Student: Which surface of the Streptomyces immunity protein Imm1 does this 78-residue minibinder cover?

Target: MSGQHDRNCAVVYSLDRPTMPSGYRDHELAVGVDRVAQVGALTLALDDGYVSKGSIDRGIGEYMLLGHVREFMPGSEIPIELVRQAVKEFLGNGGEIPTCIEWQEEEF

Starting binder: PSKRRLLIIFSNGVTVEIEFDFDTRKVRVTRRPPDDPDNPEVFDFDIDDVLIISIDGNRLKITYKGEILFSFFPESLN

The two are predicted to dock like this:
């Protein structure tokens, strides 16, 4: 079962965006990183769901989040450096959609 | 805005809040364990000395003047 600890997902929120009246946030960026394969994937939930569009196809990407597997659709994985750039952009722009990668609609 | 704030939730439930204060030029990083959220770890940096903040899987890496000074890893992978 080697390599399982290298596939982890984090979620990122901008606290600069207003909280909805319900108290929930209007957005979520999920960041999957596989340090062994040097790839990752992102989802961005706004009104619609978006996922990174990549040329790397290892089937469904399975990343650990809070004790459960978070699935990223086939064709969503991109080189890890692009994942890092997208996260850096998100952190620096106050939670706006990163422009350094391509996005596609999330299908689930 | 004079401040920018972010919340990161890692795979094991550790949370990290990052606050940039452009008036004081400080970055505050607050790490909260999921089992003891009332006992956070707080780190302060000069914003001009922080070069890179990145998420690397289950790790938060901060590069400070060319050195990796902090690793806020919920799990050790070293």
């Amino acid at each position: 079962m080697s390599g399982q600890h290298d596939r982890n997902c984090a979620v990122v929120y901008s606290l600069d965006r207003p909280t909805m009246p319900s108290g929930y946030r209007d957005h979520e960026l999920a960041v999957g990183v596989d340090r062994v394969a040097q790839v990752g994937a992102l989802t961005l939930a706004l009104d619609d769901g978006y996922v990174s569009k990549g040329s790397i196809d290892r089937g469904i990407g399975e990343y650990m989040l809070l004790g459960h597997v978070r699935e990223f659709m086939p064709g969503s994985e991109i080189p890890i450096e692009l994942v890092r750039q997208a996260v850096k952009e998100f952190l620096g722009n106050g939670g706006e959609i990163p422009t350094c990668i391509e996005w596609q609609e999330e299908e689930f | 805005p004079s401040k920018r704030r972010l919340l990161i939730i890692f795979s094991n439930g550790v949370t990290v809040e990052i606050e940039f204060d452009f008036d004081t030029r400080k970055v505050r990083v607050t790490r909260r364990p999921p089992d003891d959220p009332d006992n956070p770890e707080v780190f302060d940096f000069d914003i001009d000395d922080v070069l890179i903040i990145s998420i690397d899987g289950n790790r938060l890496k901060i590069t400070y003047k060319g050195e990796i000074l902090f690793s806020f890893f919920p799990e050790s992978l070293n």

Tutor: An exposed strand edge, with a neighbouring helix and loops. The binder's first strand pairs with target V11, Y13 and L15, while its fifth meets target R35, R84 and V87. All structures and binding outcomes here are computed, not measured.

Student: The starting binder is our baseline. Its I9 pairs with target V11 and rests against V11 and L66; its G13 grazes L66. Is binding impaired by I9N with G13I?

Tutor: Yes, predicted binding is severely impaired, and no reliable pose emerges. Losing a hydrophobic contact could explain it, as could replacing a flexible glycine.

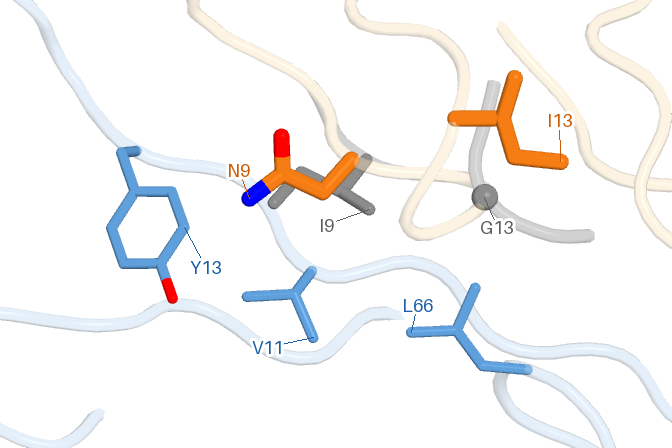
I9N and G13I near target V11, Y13 and L66, with old side chains gray, new ones orange and target residues blue. Only one of the repeated predictions is pictured each time, with dashes for its possible hydrogen bonds; the text follows the consensus of the predictions, so the two can differ.

Student: Binder L7 lies against target Y13 and L15, and binder D56 forms salt bridges with target R35 and R84. Categorise L7V with D56V: affinity-enhancing, affinity-reducing or affinity-neutral.

Tutor: Strongly affinity-reducing, by prediction. Without a credible complex, I can only suspect the shorter side chain or the missing charge.

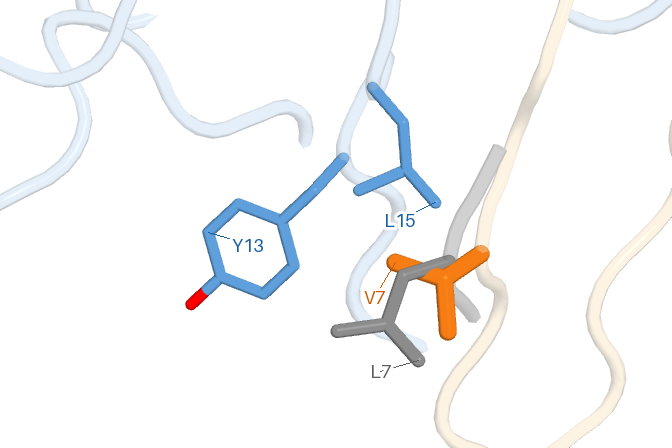
L7V beside target Y13 and L15.

Student: Binder L6 touches target S14 and L91. Tell me if L6M compromises binding, alongside I9Y by target V11 and D56I by the target arginines.

Tutor: Yes, modelled binding is badly compromised. The binder's placement becomes uncertain, so no single mutation can be blamed.

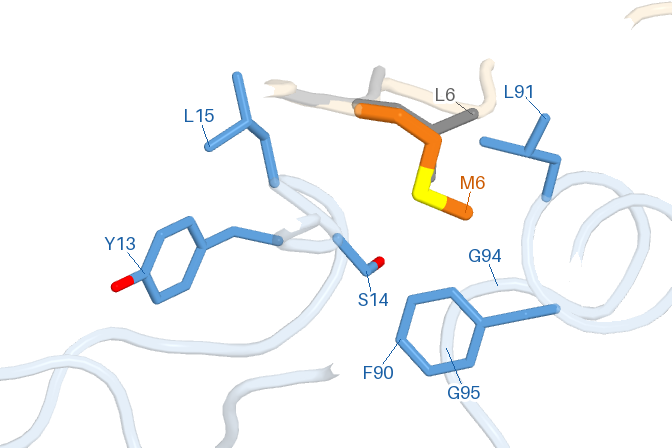
L6M near target S14, F90 and L91.

Student: D56G removes the side chain bridging those arginines, and L77K replaces a leucine that brushes target H5. Do they compromise recognition?

Tutor: No, predicted recognition is about the same, and the baseline stays. G56 skims target A10 and V33, and K77 makes no lasting contact. Binder E75 now pairs with target R35, perhaps compensating for the aspartate.

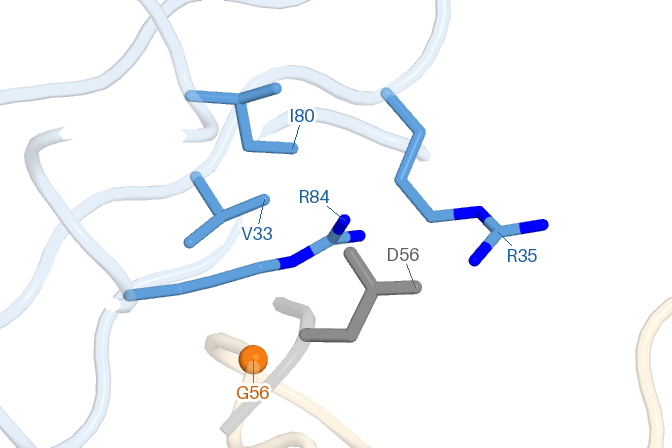
D56G near target V33, R35 and R84.

Student: Is binding impaired by D56P at that same site, with I8V shortening a side chain that touches target V12?

Tutor: Yes, heavily, in a prediction with no dependable pose. Since glycine is tolerated at 56, proline's backbone constraint or thinner packing at 8 seems likelier than lost charge.

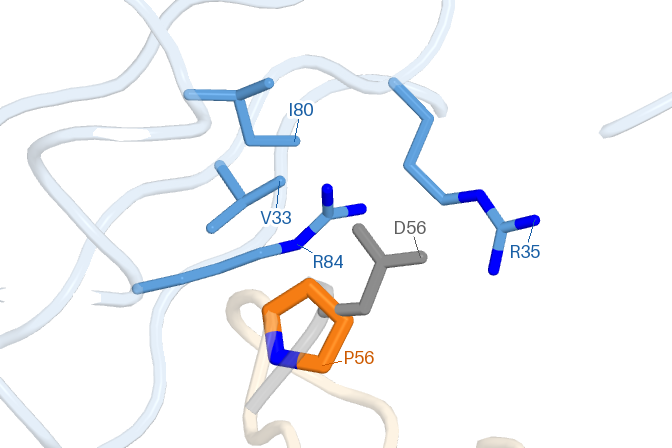
D56P near target V33, R35 and R84.

Student: Binder L6 meets target S14 and L91, while binder S54 has no regular partner. How would you categorise L6Y with S54D?

Tutor: Affinity-enhancing in the model, so both enter the baseline. Y6 keeps the leucine's contacts, reaches target G94 and hydrogen-bonds to the backbone of L91 and G94. D54 forms a salt bridge with target K88, though binder R4 loses its own with target D16. Tyrosine plausibly suits this helix end, offering a ring for packing and a hydroxyl for exposed backbone, but either mutation may contribute.

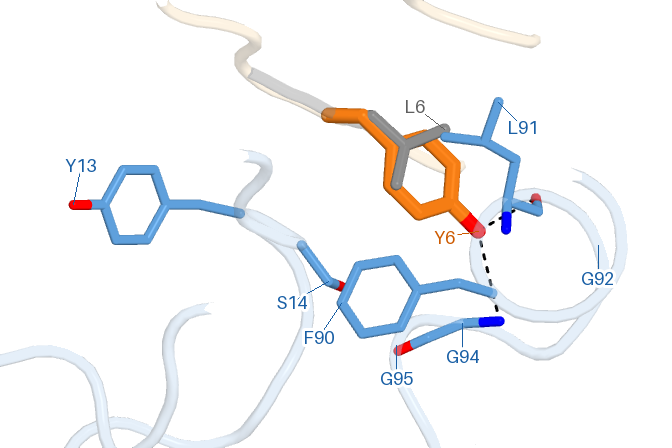
L6Y among target S14, L91 and G94.

Student: Binder S11 hydrogen-bonds to target N8 and pairs with the backbone of C9 and L66. Binder I53 leans on target L91. Tell me if S11E with I53L compromises binding.

Tutor: No, predicted binding is intact, though neither is adopted. E11 keeps the backbone pairing and lies along target N8, M64 and L65. L53 only grazes target K88, whose bridge to binder D54 disappears. Gains and losses may cancel.

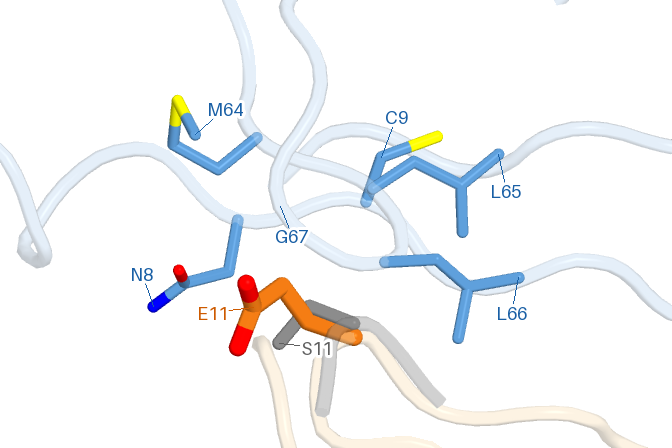
S11E beside target N8, M64 and L65.

Student: Binder I52 brushes target K88, binder N58 touches target N8, and binder L77 now has no stable contact. Do I52L, N58E and L77A compromise recognition?

Tutor: No, computed recognition is essentially unaffected, and the baseline stands. L52 settles against K88, E58 hydrogen-bonds to N8, and A77 stays unengaged. Losing binder D54's salt bridge may offset the additions.

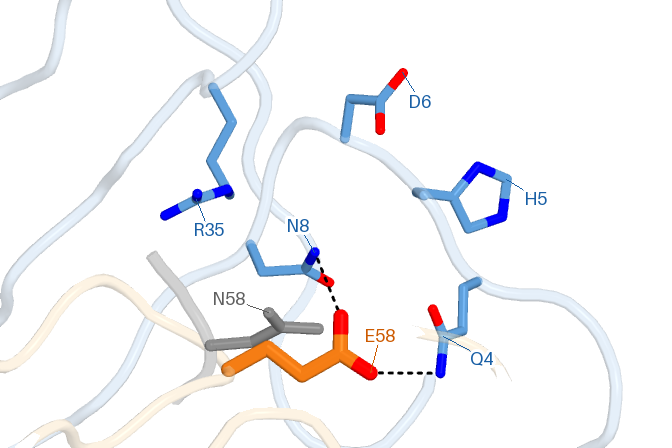
N58E near target N8 and R35.

Student: Binder R5 pairs with target L15 and hydrogen-bonds to D16 through its backbone. Binder K3 and N12 lightly touch target D16 and L66, respectively. Is binding impaired by K3W, R5Y and N12I?

Tutor: Yes, the predicted loss is large, with no trustworthy pose. Removing positive charges near D16 might matter, as might altering the binder's loop.

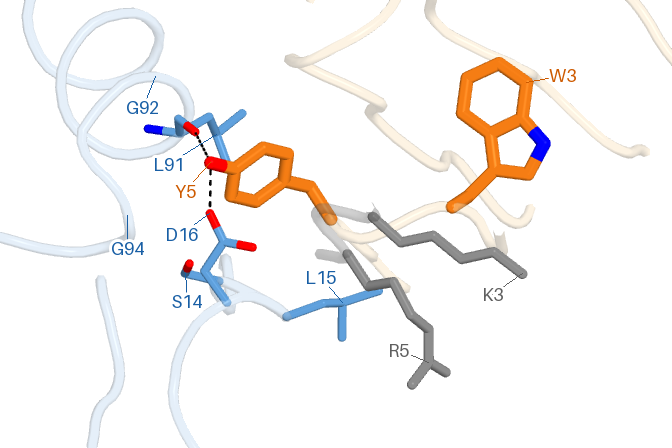
R5Y and K3W near target L15 and D16.

Student: Categorise I47L, at a position without steady target contact, together with N58D, where asparagine rests on target N8.

Tutor: Affinity-enhancing, as modelled, and both are carried forward. D58 still touches N8 and adds a salt bridge with target R35. Binder Y6 gains a hydrogen bond to target F90's backbone, while binder D54 loses target K88. The short acid reaching R35 is a plausible cause, though I47L cannot be excluded.

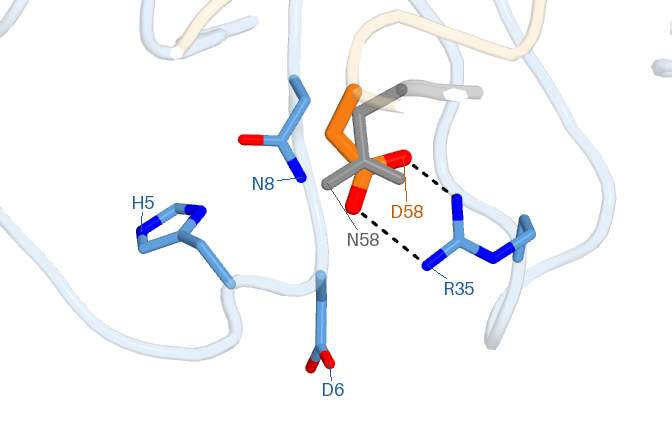
N58D near target N8 and R35.

Student: Binder V27, V50 and F72 have no persistent target contacts. Do V27L, V50P and F72R compromise recognition?

Tutor: No, predicted recognition improves, and all three join the baseline. The new residues don't engage the target either, and binder D56 loses its bridge to target R84. The contacts don't explain this gain.

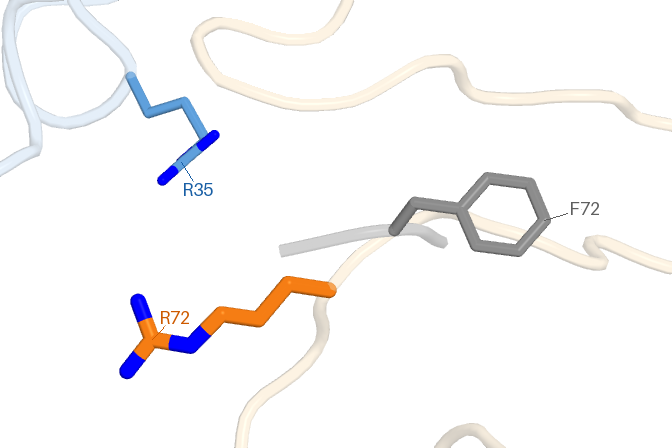
F72R and target R35, with the old binder laid onto the new pose.

Student: Binder Y6 now nestles among target S14, F90, L91 and G94, and binder P50 makes no steady contact. Tell me if the reversions Y6L and P50V compromise binding.

Tutor: Yes, expected binding falls sharply. L6 touches target V12, S14, F90 and L91 but lacks tyrosine's hydrogen bonds, and V50 just reaches target K88. That suggests the hydroxyl matters, although proline is lost too.

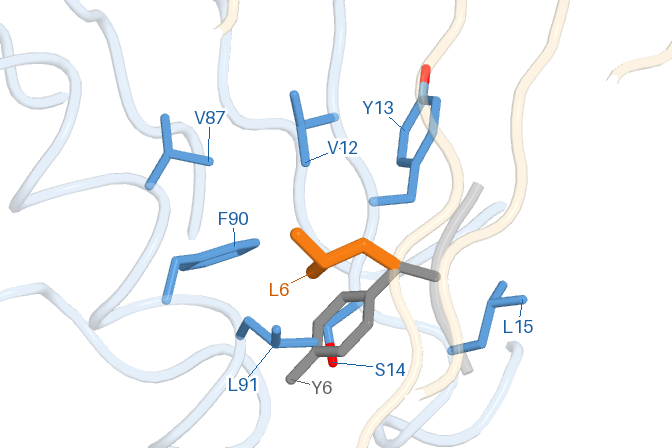
Y6L among target V12, S14, F90 and L91.

Student: Binder I9 covers target V11 and L66, binder S11 bonds to target N8, and binder G57 skims target N8, A10, V33 and R35. Is binding impaired by I9K, S11G and G57D?

Tutor: Yes, the prediction is weaker. Backbone pairing survives, but K9 trades target L66 for Y13, and G11 loses N8. D57 hydrogen-bonds to N8, while binder D58 loses its bridge to R35. Any of these losses could contribute.

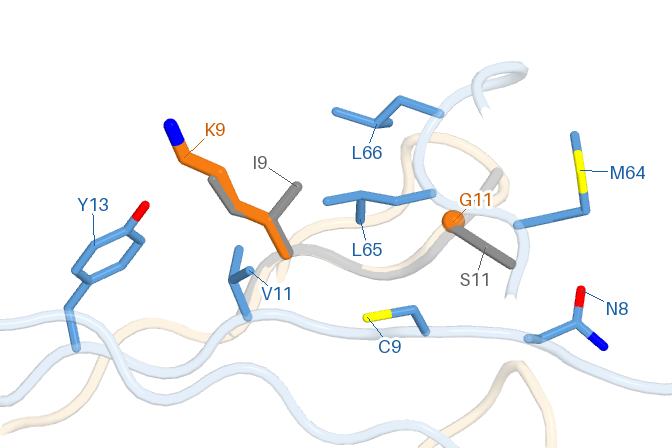
S11G and I9K near target N8, V11, Y13 and L66.

Student: Binder I53 touches target L91, and binder D56 now has a backbone hydrogen bond with target R35. Which category fits I53V with D56T?

Tutor: Affinity-reducing, by prediction. V53 retains L91, while T56 meets target V33 and loses that hydrogen bond. Threonine, like valine and isoleucine, branches close to the backbone, which may be awkward just before the binder's loop. No trial isolates that effect.

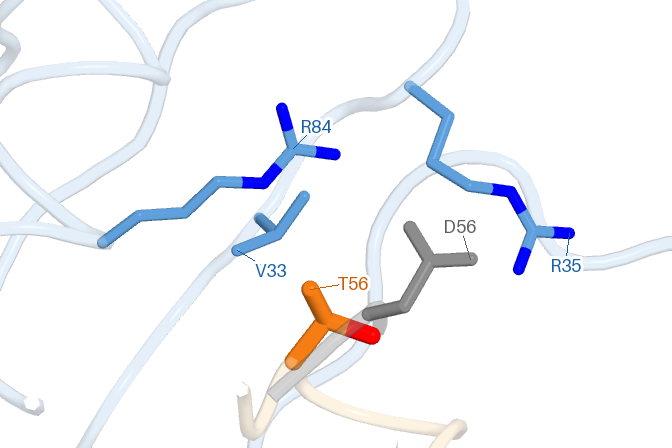
D56T near target V33, R35 and R84.

Student: Binder Y6 hydrogen-bonds around the target's helix end, and binder I55 sits against target V31 and V87. Tell me if Y6H with I55T compromises binding.

Tutor: Yes, modelled binding is greatly compromised. H6 still touches target S14, F90 and L91 but makes no hydrogen bonds there, and T55 keeps only V87. Histidine is probably too short, and threonine may be too polar for the valines.

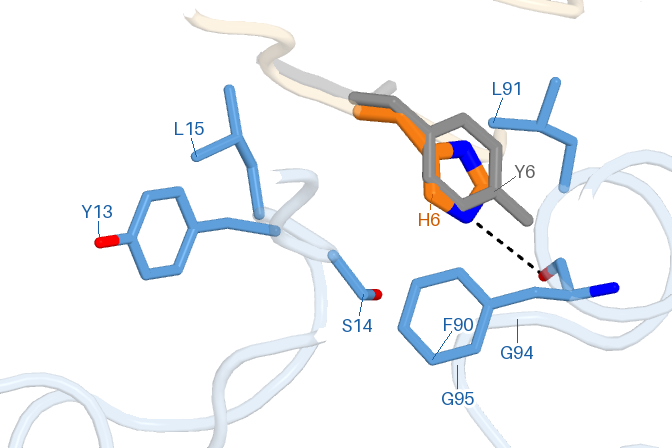
Y6H near target S14, F90, L91 and G94.

Student: Binder L7 pairs with target Y13 and rests on L15, while binder F20 grazes target L91. Do L7V and F20M compromise recognition?

Tutor: Yes, predicted recognition suffers. Yet V7 keeps the same partners and M20 settles against L91, so the contacts offer no clear explanation. Both trials containing L7V fare poorly, which tentatively favors leucine.

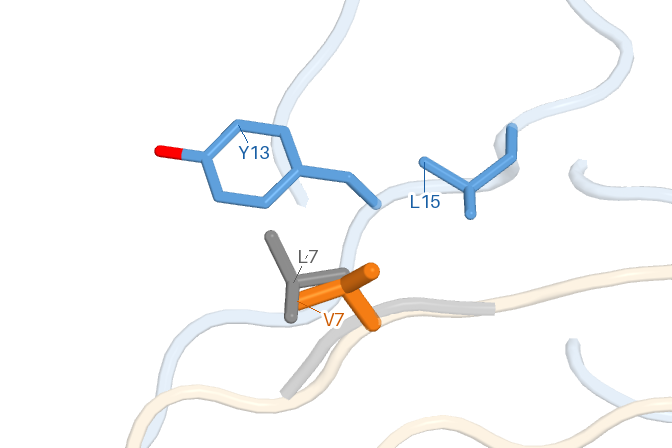
L7V beside target Y13 and L15.

Student: Categorise I9E with S11Y, replacing the isoleucine on target V11 and L66 and the serine bonded to target N8.

Tutor: Affinity-reducing in the model. Backbone pairing persists, but E9 stops packing against V11, and Y11 touches N8 without a hydrogen bond. A charge on that hydrophobic patch is a likely cost.

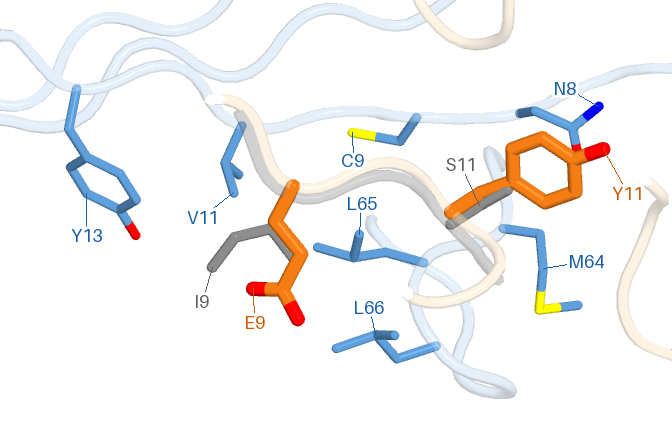
S11Y and I9E near target N8, V11 and L66.

Student: Is binding impaired by I9F and I53F, which enlarge the side chains against target V11 and L66, and against target L91?

Tutor: Yes, computed binding weakens. F9 contacts target V11 and Y13 but leaves L66, and F53 only brushes L91. Shape seems to matter as well as hydrophobicity.

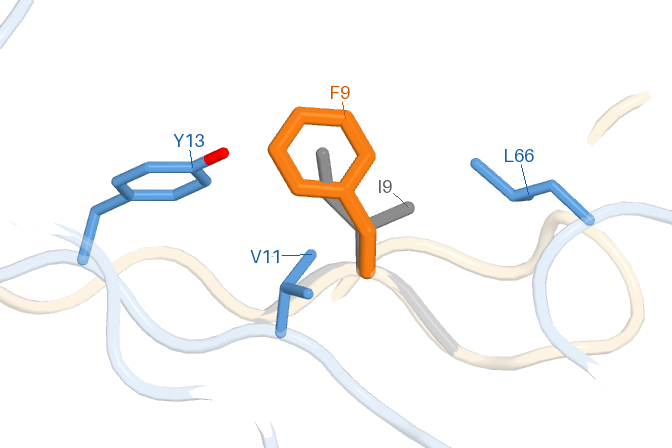
I9F near target V11, Y13 and L66.

Student: Tell me if binding is compromised by Y6K, replacing the tyrosine bonded to target F90, L91 and G94, with S11D beside target N8.

Tutor: Yes, severely, according to the prediction. K6 forms a salt bridge with target D16 and hydrogen-bonds to S14, L91 and N93, but loses G94. D11 keeps the bond to N8 and adds target M64 and L65. Flexible lysine may be a poor substitute for a rigid ring despite its polar contacts, though aspartate could also carry a cost.

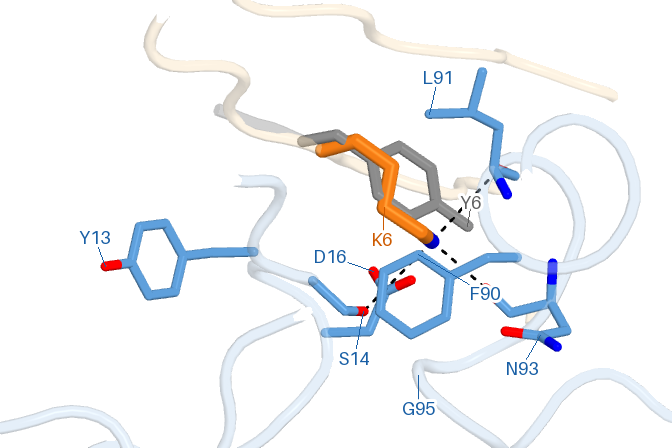
Y6K among target S14, D16, L91 and N93.

Student: Which design comes out best overall?

Tutor: The baseline carrying L6Y, V27L, I47L, V50P, S54D, N58D and F72R. It has a confidently modelled interface and far better predicted binding than the start.

Final binder: PSKRRYLIIFSNGVTVEIEFDFDTRKLRVTRRPPDDPDNPEVFDFDLDDPLIIDIDGDRLKITYKGEILFSRFPESLN

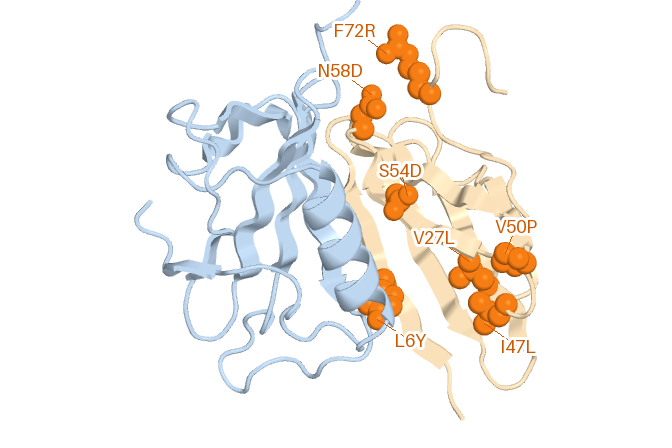
The final complex, with the target pale blue, the binder pale orange and side chains that differ from the start as orange spheres.

Student: What does this target want from a binder?

Tutor: The predictions favor a strand paired along target C9 to L15, with tyrosine at binder position 6 packing at the helix end and hydrogen-bonding to its backbone. They favor aliphatic side chains of the existing shapes: binder L7 on target L15, I8 on target V12, I9 on target V11 and L66, I53 on target L91, and I55 on target V31 and V87. Binder position 58 suits aspartate facing target R35, while position 11 accepts serine or glutamate.

They disfavor leucine, histidine or lysine in place of binder Y6, polar or aromatic residues at 9, and proline, valine, isoleucine or threonine at 56. Because the mutations come in groups, each preference remains an inference.